# Changing a minibinder against an anti-sigma factor antagonist

The target was an anti-sigma factor antagonist from Eubacteriales.

Target sequence: MEHVISEYSKDTLTLRVRGEIDHHSAKEVREQADRAICLYRAKEVCLDLSKVEFMDSSGLGLILGRHAKAAELGGRLTVLNPSARVERILTLAGTERLIPIRREKGGEKPKAAKHISQKGRL

Starting binder sequence: SDEDEDEEIRFRIRLLRDMAREVFELWREVESSGGDEDLKRDFVSLVEEFDELAKVFIRAIRAALRR

Predicted starting complex, target first:
């Protein structure tokens, strides 16, 4: 089963990640993403995280590594449709200047269970 | 404000700590496997990714501290 589905068109490579990005899946995601990036050498690499609900710090490192890989090959990486949690991590990490974040229509369906703001319910 | 900057710095440090913990845990897997080459390769990749994160955070922390 592939963790990354790649679509290439008009010098844009879209990598759709499926499932969680954690220490168990990070190896597979890295290998499959790098294979596609090296194969197509697209000027635009779009990492679609719309189906990623959960990501740890390994996932952040993976994104930075793929940015570096794309840059080595003359391209650039953009993140598509991250969850609010993933986007917050990217923003607080200060990576938005290096790795633009883009959202498409319909990518903001009701987010399951990422509410952390129950502190005011005392 | 100073409280907002402190919170951002604290959050970045926490992310670095969490990733360093994952680097450490992966090394433990390498050890327990008797030095599996696939795990060693994964470990090197994770360390390289940690280095990229640390570089980004150092720049952000400097800006927050106005240096």
């Amino acid at each position: 089963m592939e963790h990354v589905i790649s679509e290439y068109s008009k010098d844009t490579l879209t990598l759709r990640v499926r499932g969680e990005i954690d220490h168990h899946s990070a190896k597979e995601v890295r290998e499959q993403a790098d294979r596609a990036i090296c194969l197509y050498r697209a000027k635009e690499v779009c990492l679609d995280l719309s189906k990623v609900e959960f990501m740890d710090s390994s996932g952040l490192g993976l994104i930075l590594g793929r940015h570096a890989k794309a840059a080595e090959l003359g391209g650039r990486l953009t993140v598509l449709n991250p969850s609010a949690r993933v986007e917050r991590i990217l923003t607080l990490a200060g990576t938005e200047r290096l790795i633009p974040i883009r959202r498409e229509k319909g990518g903001e369906k009701p987010k399951a269970a990422k509410h952390i703001s129950q502190k005011g319910r005392l | 404000s100073d409280e907002d900057e402190d919170e951002e710095i604290r959050f970045r440090i926490r992310l670095l700590r969490d990733m360093a913990r994952e680097v450490f845990e992966l090394w433990r897997e390498v050890e327990s496997s008797g030095g599996d080459e696939d795990l060693k390769r994964d470990f090197v990749s994770l360390v390289e990714e940690f280095d990229e994160l640390a570089k980004v955070f150092i720049r952000a922390i400097r800006a927050a501290l106005r240096r």

Nothing was measured in the laboratory: all structures and binding outcomes were computational predictions.

## 1. Ser45Gly/Glu49Asp

The mutant Ser45Gly/Glu49Asp scored below the starting design, which remained the incumbent. Both changes trimmed side chains in the binder's second helix. Neither design could be placed reliably on the target, so there were no trustworthy contacts to explain the difference.

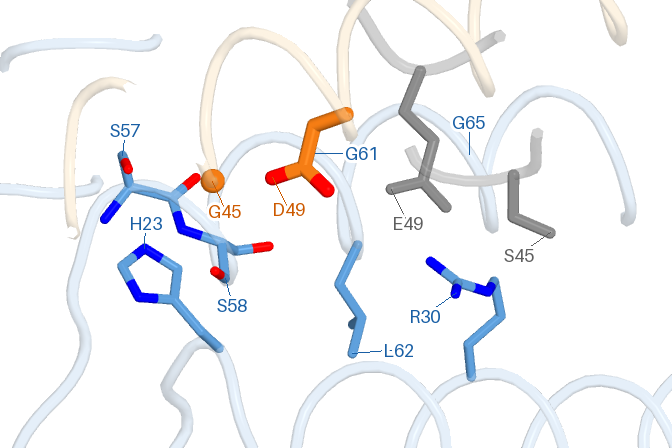
Ser45Gly/Glu49Asp near target Arg30, Ser58 and Gly61, with old side chains in gray, new ones in orange and target residues in blue. Here and below, any dashes link polar atoms that lie close in one sampled model; the discussion ignores those that don't recur across predictions.

## 2. Glu49Asp

Glu49Asp on its own also came out behind in the prediction. It kept the negative charge on a side chain one carbon shorter. The binder's placement stayed uncertain, leaving the loss unexplained.

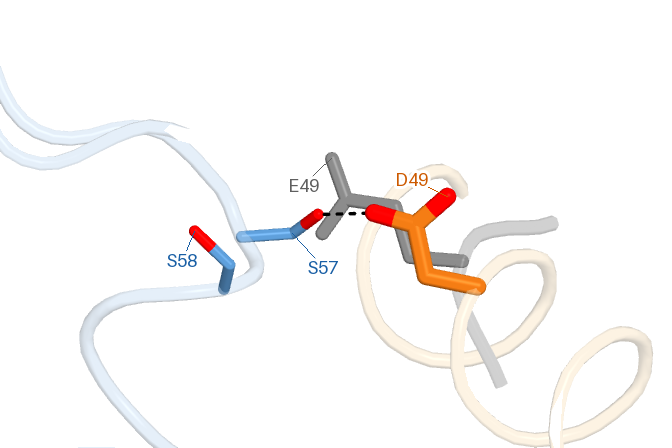
Glu49Asp with target Ser57 and Ser58, the old binder superimposed on the new pose.

## 3. Leu53Met

Leu53Met was predicted to improve binding greatly and became the incumbent. The binder now had a well-defined position, with Met53, in its second helix, resting against target Leu60 and Leu64. Methionine is hydrophobic like leucine, but longer, unbranched and more flexible, which probably let it fit against this pair. As the only change, it could take the credit.

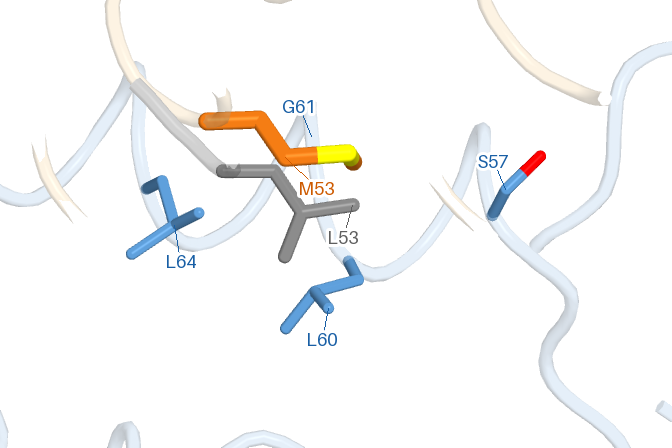
Leu53Met beside target Ser57, Leu60, Gly61 and Leu64.

## 4. Glu49Asp/Ala54Val/Ala63Glu

Glu49Asp/Ala54Val/Ala63Glu, all in the second helix, outperformed the incumbent in silico and was carried forward. Binder Asp49 kept the salt bridges that glutamate had made with target Arg30 and Arg66. It still lay against target Gly61, though no longer against Leu62. Binder positions 54 and 63 had no consistent contact before or after.

Elsewhere, binder Met19 gained contact with target Ser58 and binder Val56 with target Leu98, while binder Glu22 lost a hydrogen bond to Ser58. The gain could not be assigned to one change, but Glu49Asp, unfavorable in the starting design, was at least acceptable in this setting.

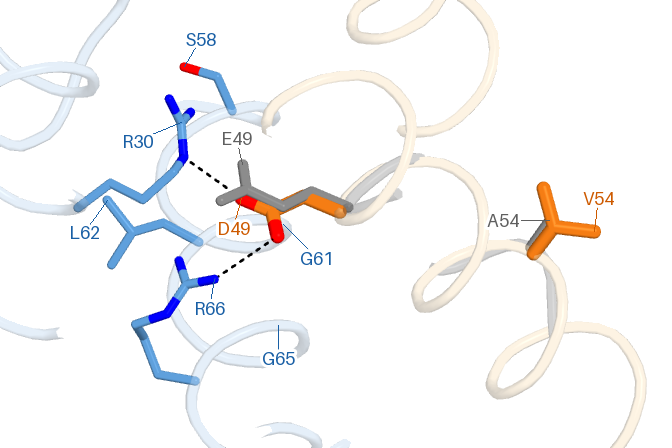
Glu49Asp and Ala54Val, with target Arg30, Gly61, Leu62 and Arg66.

## 5. Glu8Leu/Leu15Ser/Ser45Trp

Glu8Leu/Leu15Ser/Ser45Trp scored far below the incumbent. In the binder's first helix, Leu8 made a firmer contact with target Leu92 than glutamate had, but Ser15 only grazed target Ser57 and Leu60, where leucine had sat snugly against Ser57. In the second helix, Trp45 kept the contact with target Arg30 and also reached Glu31.

Binder Glu22 regained its hydrogen bond to target Ser58, but binder Met19 lost its packing against both Ser57 and Ser58. Looser coverage of these serines may have outweighed the new contacts, although the bulky tryptophan could also have been responsible.

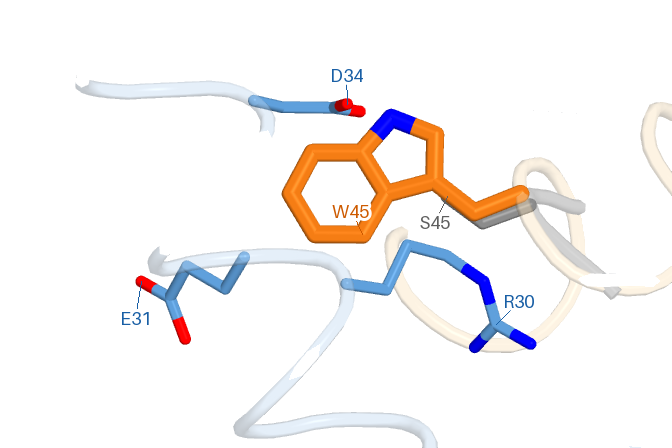
Ser45Trp beside target Arg30, Glu31 and Asp34.

## 6. Glu7Lys/Glu8Gln/Arg67Glu

Glu7Lys/Glu8Gln/Arg67Glu came out ahead in the prediction and took over as the incumbent. Binder Glu8 had only brushed target Leu92 and Arg97, whereas Gln8 formed a hydrogen bond with the backbone of target Thr91. Glutamine's amide can donate a hydrogen bond, which a charged glutamate cannot. Binder Arg12 also no longer sat near the like charge of target Arg97.

Binder position 7, in the first helix, and position 67, at the chain's end, stayed clear of the target. Gln8 offered the most visible explanation, but it was not tested alone.

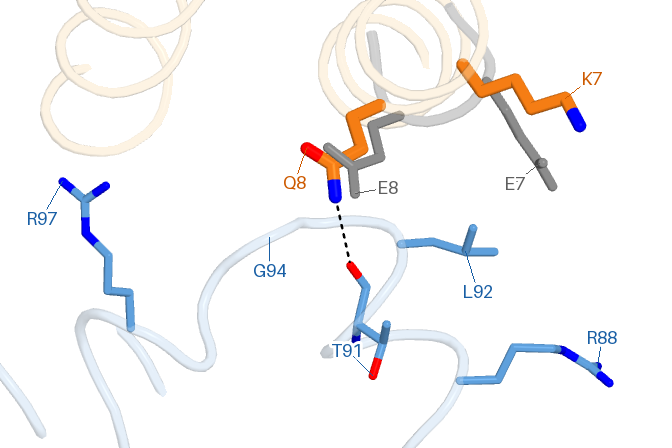
Glu7Lys and Glu8Gln, with target Thr91, Leu92, Gly94 and Arg97.

## 7. Glu22Thr

Glu22Thr was predicted to impair binding severely. Binder Glu22, in the first helix, had been close to target Asp56, and removing one of two neighboring negative charges might have been expected to help. Instead the binder shifted, Thr22 settled against target Ala93, and binder Asp42 lost its salt bridge with target Arg30. The glutamate apparently helped hold the binder in register. Threonine is also shorter and less suited to a helix.

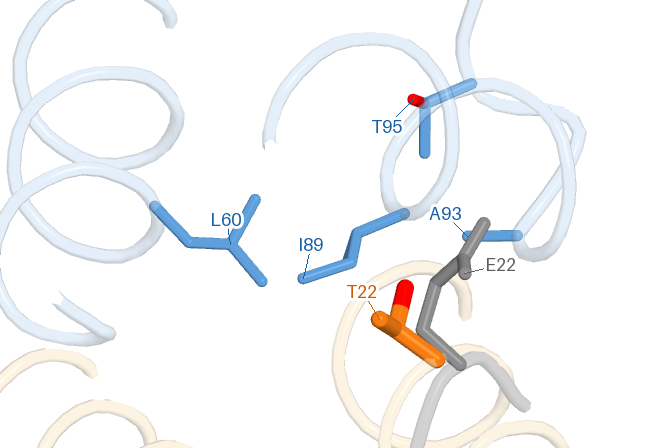
Glu22Thr with target Leu60, Ile89, Ala93 and Thr95, the old binder superimposed on the new pose.

## 8. Asp38Glu/Asp42Phe/Leu46Arg

Asp38Glu/Asp42Phe/Leu46Arg underperformed badly in silico. Along the binder's second helix, Glu38 lost aspartate's faint contact with target Lys27. Phe42 still leaned on Lys27 but could not form the salt bridge to target Arg30. Arg46 hydrogen-bonded to target His23, where leucine had only skimmed Arg30 and Ser58. An aromatic ring and an added positive charge may have suited this basic patch poorly, but their effects could not be separated.

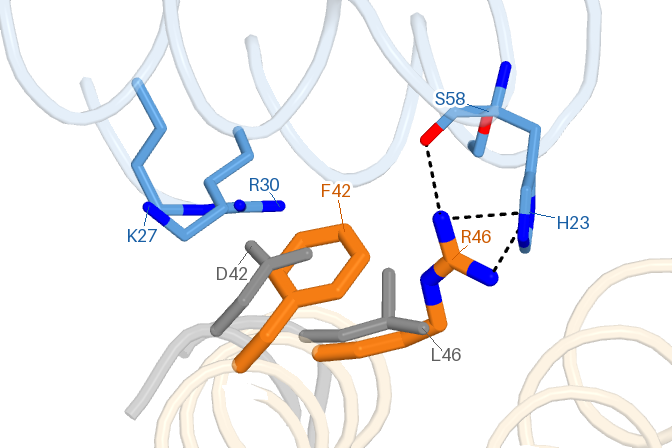
Asp42Phe and Leu46Arg near target His23, Lys27, Arg30 and Ser58.

## 9. Gln8Arg/Leu15Lys/Ser45Tyr

The mutant Gln8Arg/Leu15Lys/Ser45Tyr fell far behind in the prediction, and its position on the target became uncertain. In the incumbent, binder Gln8 had bonded to the backbone of target Thr91, Leu15 had covered target Ser57, and Ser45 had touched target Arg30. As in mutant 5, a large loss accompanied a polar residue at 15 and an aromatic one at 45, so either could have been at fault, as could Arg8.

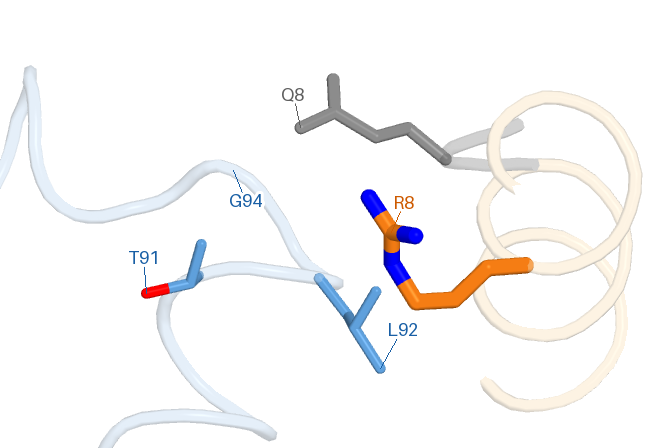
Gln8Arg near target Thr91, Leu92 and Gly94, the mutant superimposed on the earlier design's pose.

## 10. Gln8Glu/Asp49Tyr

Gln8Glu/Asp49Tyr scored below the incumbent. The binder adopted a different pose, in which Glu8 lacked the hydrogen bond to target Thr91 and merely grazed Gly94. Binder Tyr49 had left target Arg30 and Arg66 for Leu64, Leu90, Leu92 and Leu98, and it hydrogen-bonded to the backbone of target Ile89 and Leu90. A well-surrounded tyrosine did not make a better complex, which suggested that the acid between the two arginines had helped set the more favorable orientation.

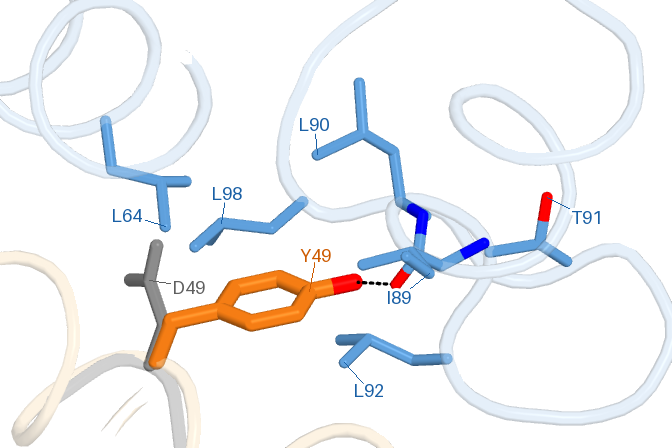
Asp49Tyr among target Leu64, Ile89, Leu90, Leu92 and Leu98, the old binder superimposed on the new pose.

## 11. Arg12Ile/Asp18Ser/Asp38Glu

Arg12Ile/Asp18Ser/Asp38Glu was predicted to impair binding sharply, and no dependable pose emerged. Binder Arg12, in the first helix, had hydrogen-bonded to the backbone of target Ala93, which an isoleucine side chain cannot do. Binder Asp18 and Asp38 had made only marginal contacts, with target Ser57 and Lys27 respectively. The arginine was therefore a plausible suspect, though an unproven one.

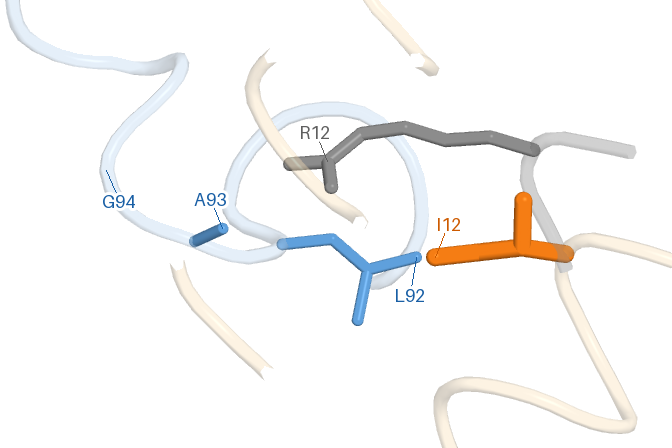
Arg12Ile near target Leu92, Ala93 and Gly94.

## 12. Asp18Tyr/Glu52Asp

Asp18Tyr/Glu52Asp scored well below the incumbent and again left the binder without a reliable placement. Tyrosine added bulk at binder position 18, which had only just reached target Ser57. In the second helix, binder Glu52 had lain against target Leu64 and Ala68. Aspartate offers less hydrocarbon for such a surface and favors a helix less, but the contacts did not reveal which change mattered.

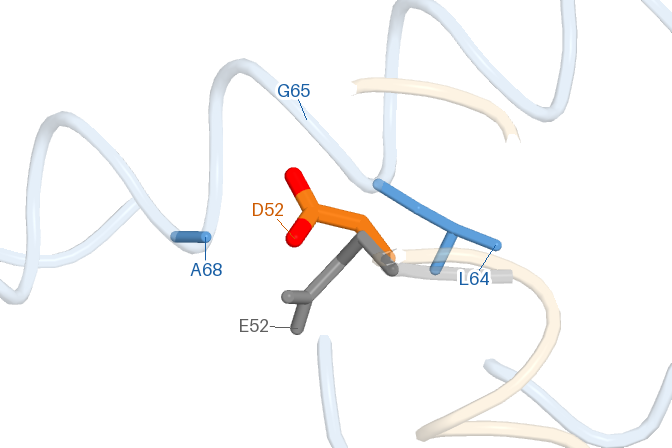
Glu52Asp near target Leu64, Gly65 and Ala68, the mutant superimposed on the earlier design's pose.

## 13. Asp42Tyr/Asp49Glu

Asp42Tyr/Asp49Glu underperformed by a wide margin in silico, with no trustworthy pose. Both binder aspartates had formed salt bridges with target Arg30, and Asp49 with Arg66 as well. Glutamate at 49 had made the same bridges in mutant 3, so suspicion fell more on Tyr42. This was the second large loss to include an aromatic ring at that position, beside target Lys27.

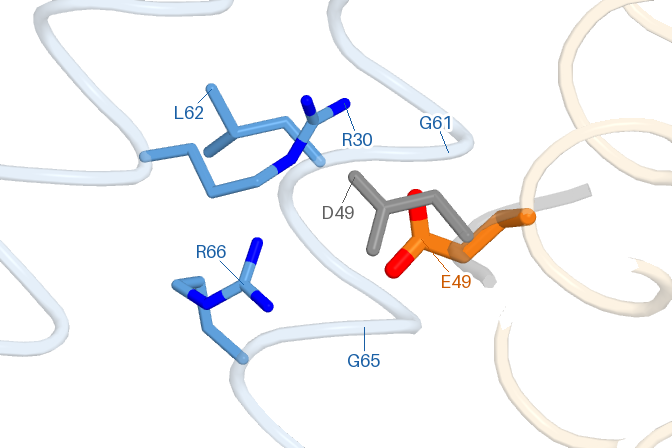
Asp49Glu near target Arg30, Gly61, Leu62 and Arg66.

## 14. Asp42Asn/Ser45Gly

Asp42Asn/Ser45Gly was predicted to improve binding and became the new incumbent. Binder Asn42 stayed against target Lys27 but gave up the salt bridge with Arg30, and binder Gly45 retained only a slight contact with that arginine. These thinner contacts did not explain the gain. They did show that the bridge from position 42 was dispensable here, so size may have mattered more than charge in the aromatic mutants.

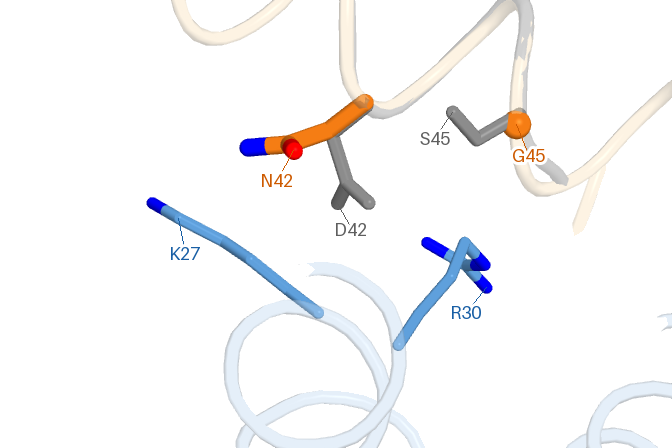
Asp42Asn and Ser45Gly beside target Lys27 and Arg30.

## 15. Met19Leu/Leu46Ser

Met19Leu/Leu46Ser scored about level with the incumbent and was not kept. In the binder's first helix, Leu19 reproduced methionine's packing against target Ser57 and Ser58, along with the backbone hydrogen bond to Ser57. Binder Leu46 had been peripheral, and serine still brushed target Arg30. A similar hydrophobic residue at 19 and a smaller one at 46 thus seemed tolerable.

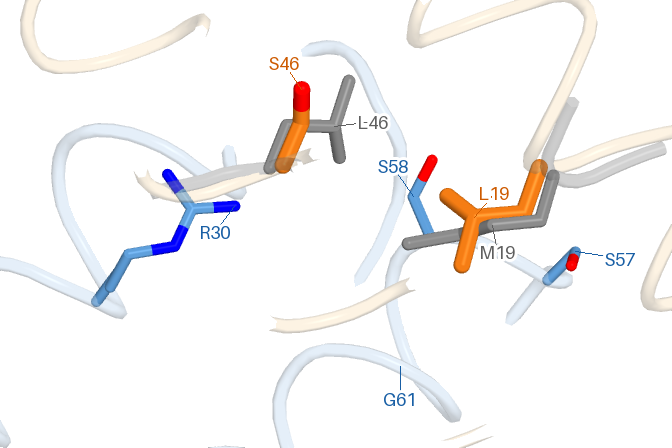
Met19Leu and Leu46Ser near target Arg30, Ser57, Ser58 and Gly61.

## 16. Leu46Ser/Glu52Ala/Val56Phe

Leu46Ser/Glu52Ala/Val56Phe came out roughly even in the prediction, so the incumbent stayed. Binder Val56, in the second helix, had touched only target Leu98, while Phe56 also reached Leu64, His67, Thr95 and Ile99. Binder Ala52, however, only skimmed target Leu64 and Gly65, giving up glutamate's fuller contact, and Ser46 remained peripheral.

The first helix adjusted too, with the backbone hydrogen bond to target Ser57 passing from binder Met19 to Leu15. Gains at 56 may have offset losses at 52, or neither may have mattered much.

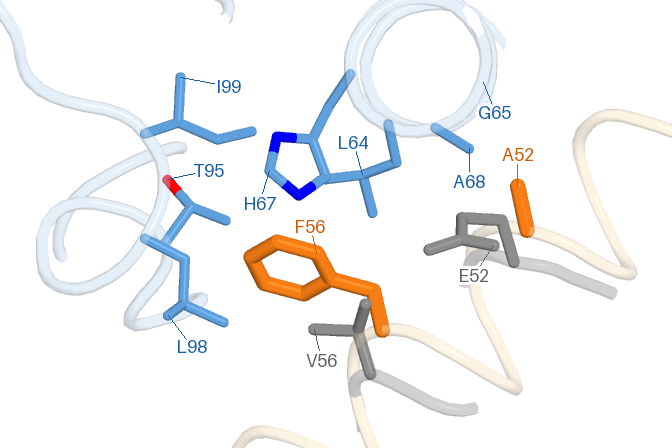
Glu52Ala and Val56Phe near target Leu64, His67, Ala68, Thr95, Leu98 and Ile99.

## 17. Phe11Val/Leu26Val

Phe11Val/Leu26Val performed much like the incumbent in silico and was set aside. In the first helix, binder Phe11 had spanned target Ile89, Leu92 and Ala93, whereas Val11 reached only Leu92. Binder Val26 kept leucine's contact with target His23. Meanwhile, binder Met19 gained contact with target Gly61, and binder Arg41 came near the like charge of target Lys27. Smaller hydrophobic side chains appeared sufficient at both changed positions.

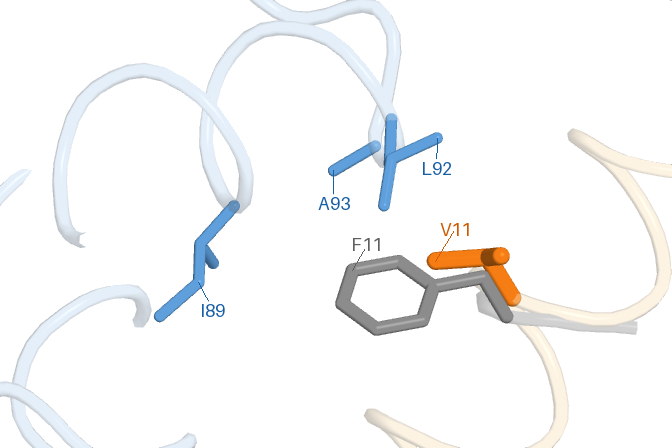
Phe11Val near target Ile89, Leu92 and Ala93.

## The final design

Mutant 14 was the best overall, scoring far above the starting design with a confidently predicted interface. It carried Glu7Lys/Glu8Gln/Asp42Asn/Ser45Gly/Glu49Asp/Leu53Met/Ala54Val/Ala63Glu/Arg67Glu.

Final binder sequence: SDEDEDKQIRFRIRLLRDMAREVFELWREVESSGGDEDLKRNFVGLVEDFDEMVKVFIRAIREALRE

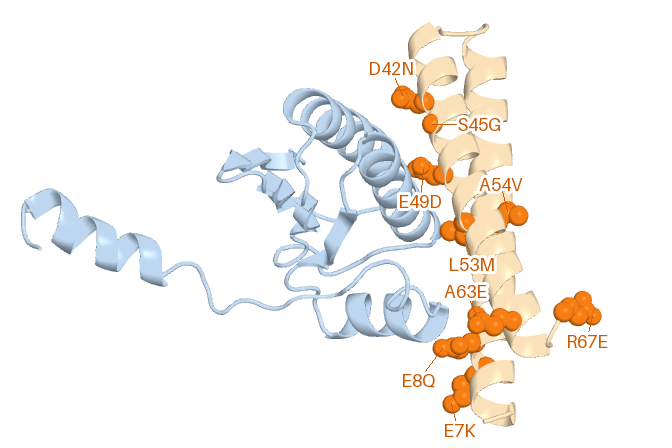
The final complex, with the target in pale blue, the binder in pale orange and side chains that differ from the start as orange spheres.

## What the predictions favored for this target

The predictions most clearly favored methionine over leucine at binder position 53, against target Leu60 and Leu64. Other hydrophobic contacts came from binder Val56 on target Leu98, Phe57 on Ala93, Phe11 on Ile89, Leu92 and Ala93, and Leu15 and Met19 around Ser57 and Ser58. Binder positions 11, 19, 26 and 56 accepted other hydrophobic residues without a net gain.

The favored polar contacts were an acid at binder position 49, bridging target Arg30 and Arg66, and hydrogen bonds from binder Gln8 and Arg12 to the backbone of target Thr91 and Ala93. Binder Glu22 and Glu29 hydrogen-bonded to target His23, and Glu22 was preferred to threonine despite the nearby target Asp56. Near target Lys27 and Arg30, small residues at binder positions 42 and 45 fared best.

Judging from combined changes only, the predictions argued against aromatic residues at binder positions 42, 45 and 49, polar residues at 15, and replacing Arg12 or Asp18. Above all, they favored preserving the pose, since new contacts did not pay off in either mutant that moved the binder.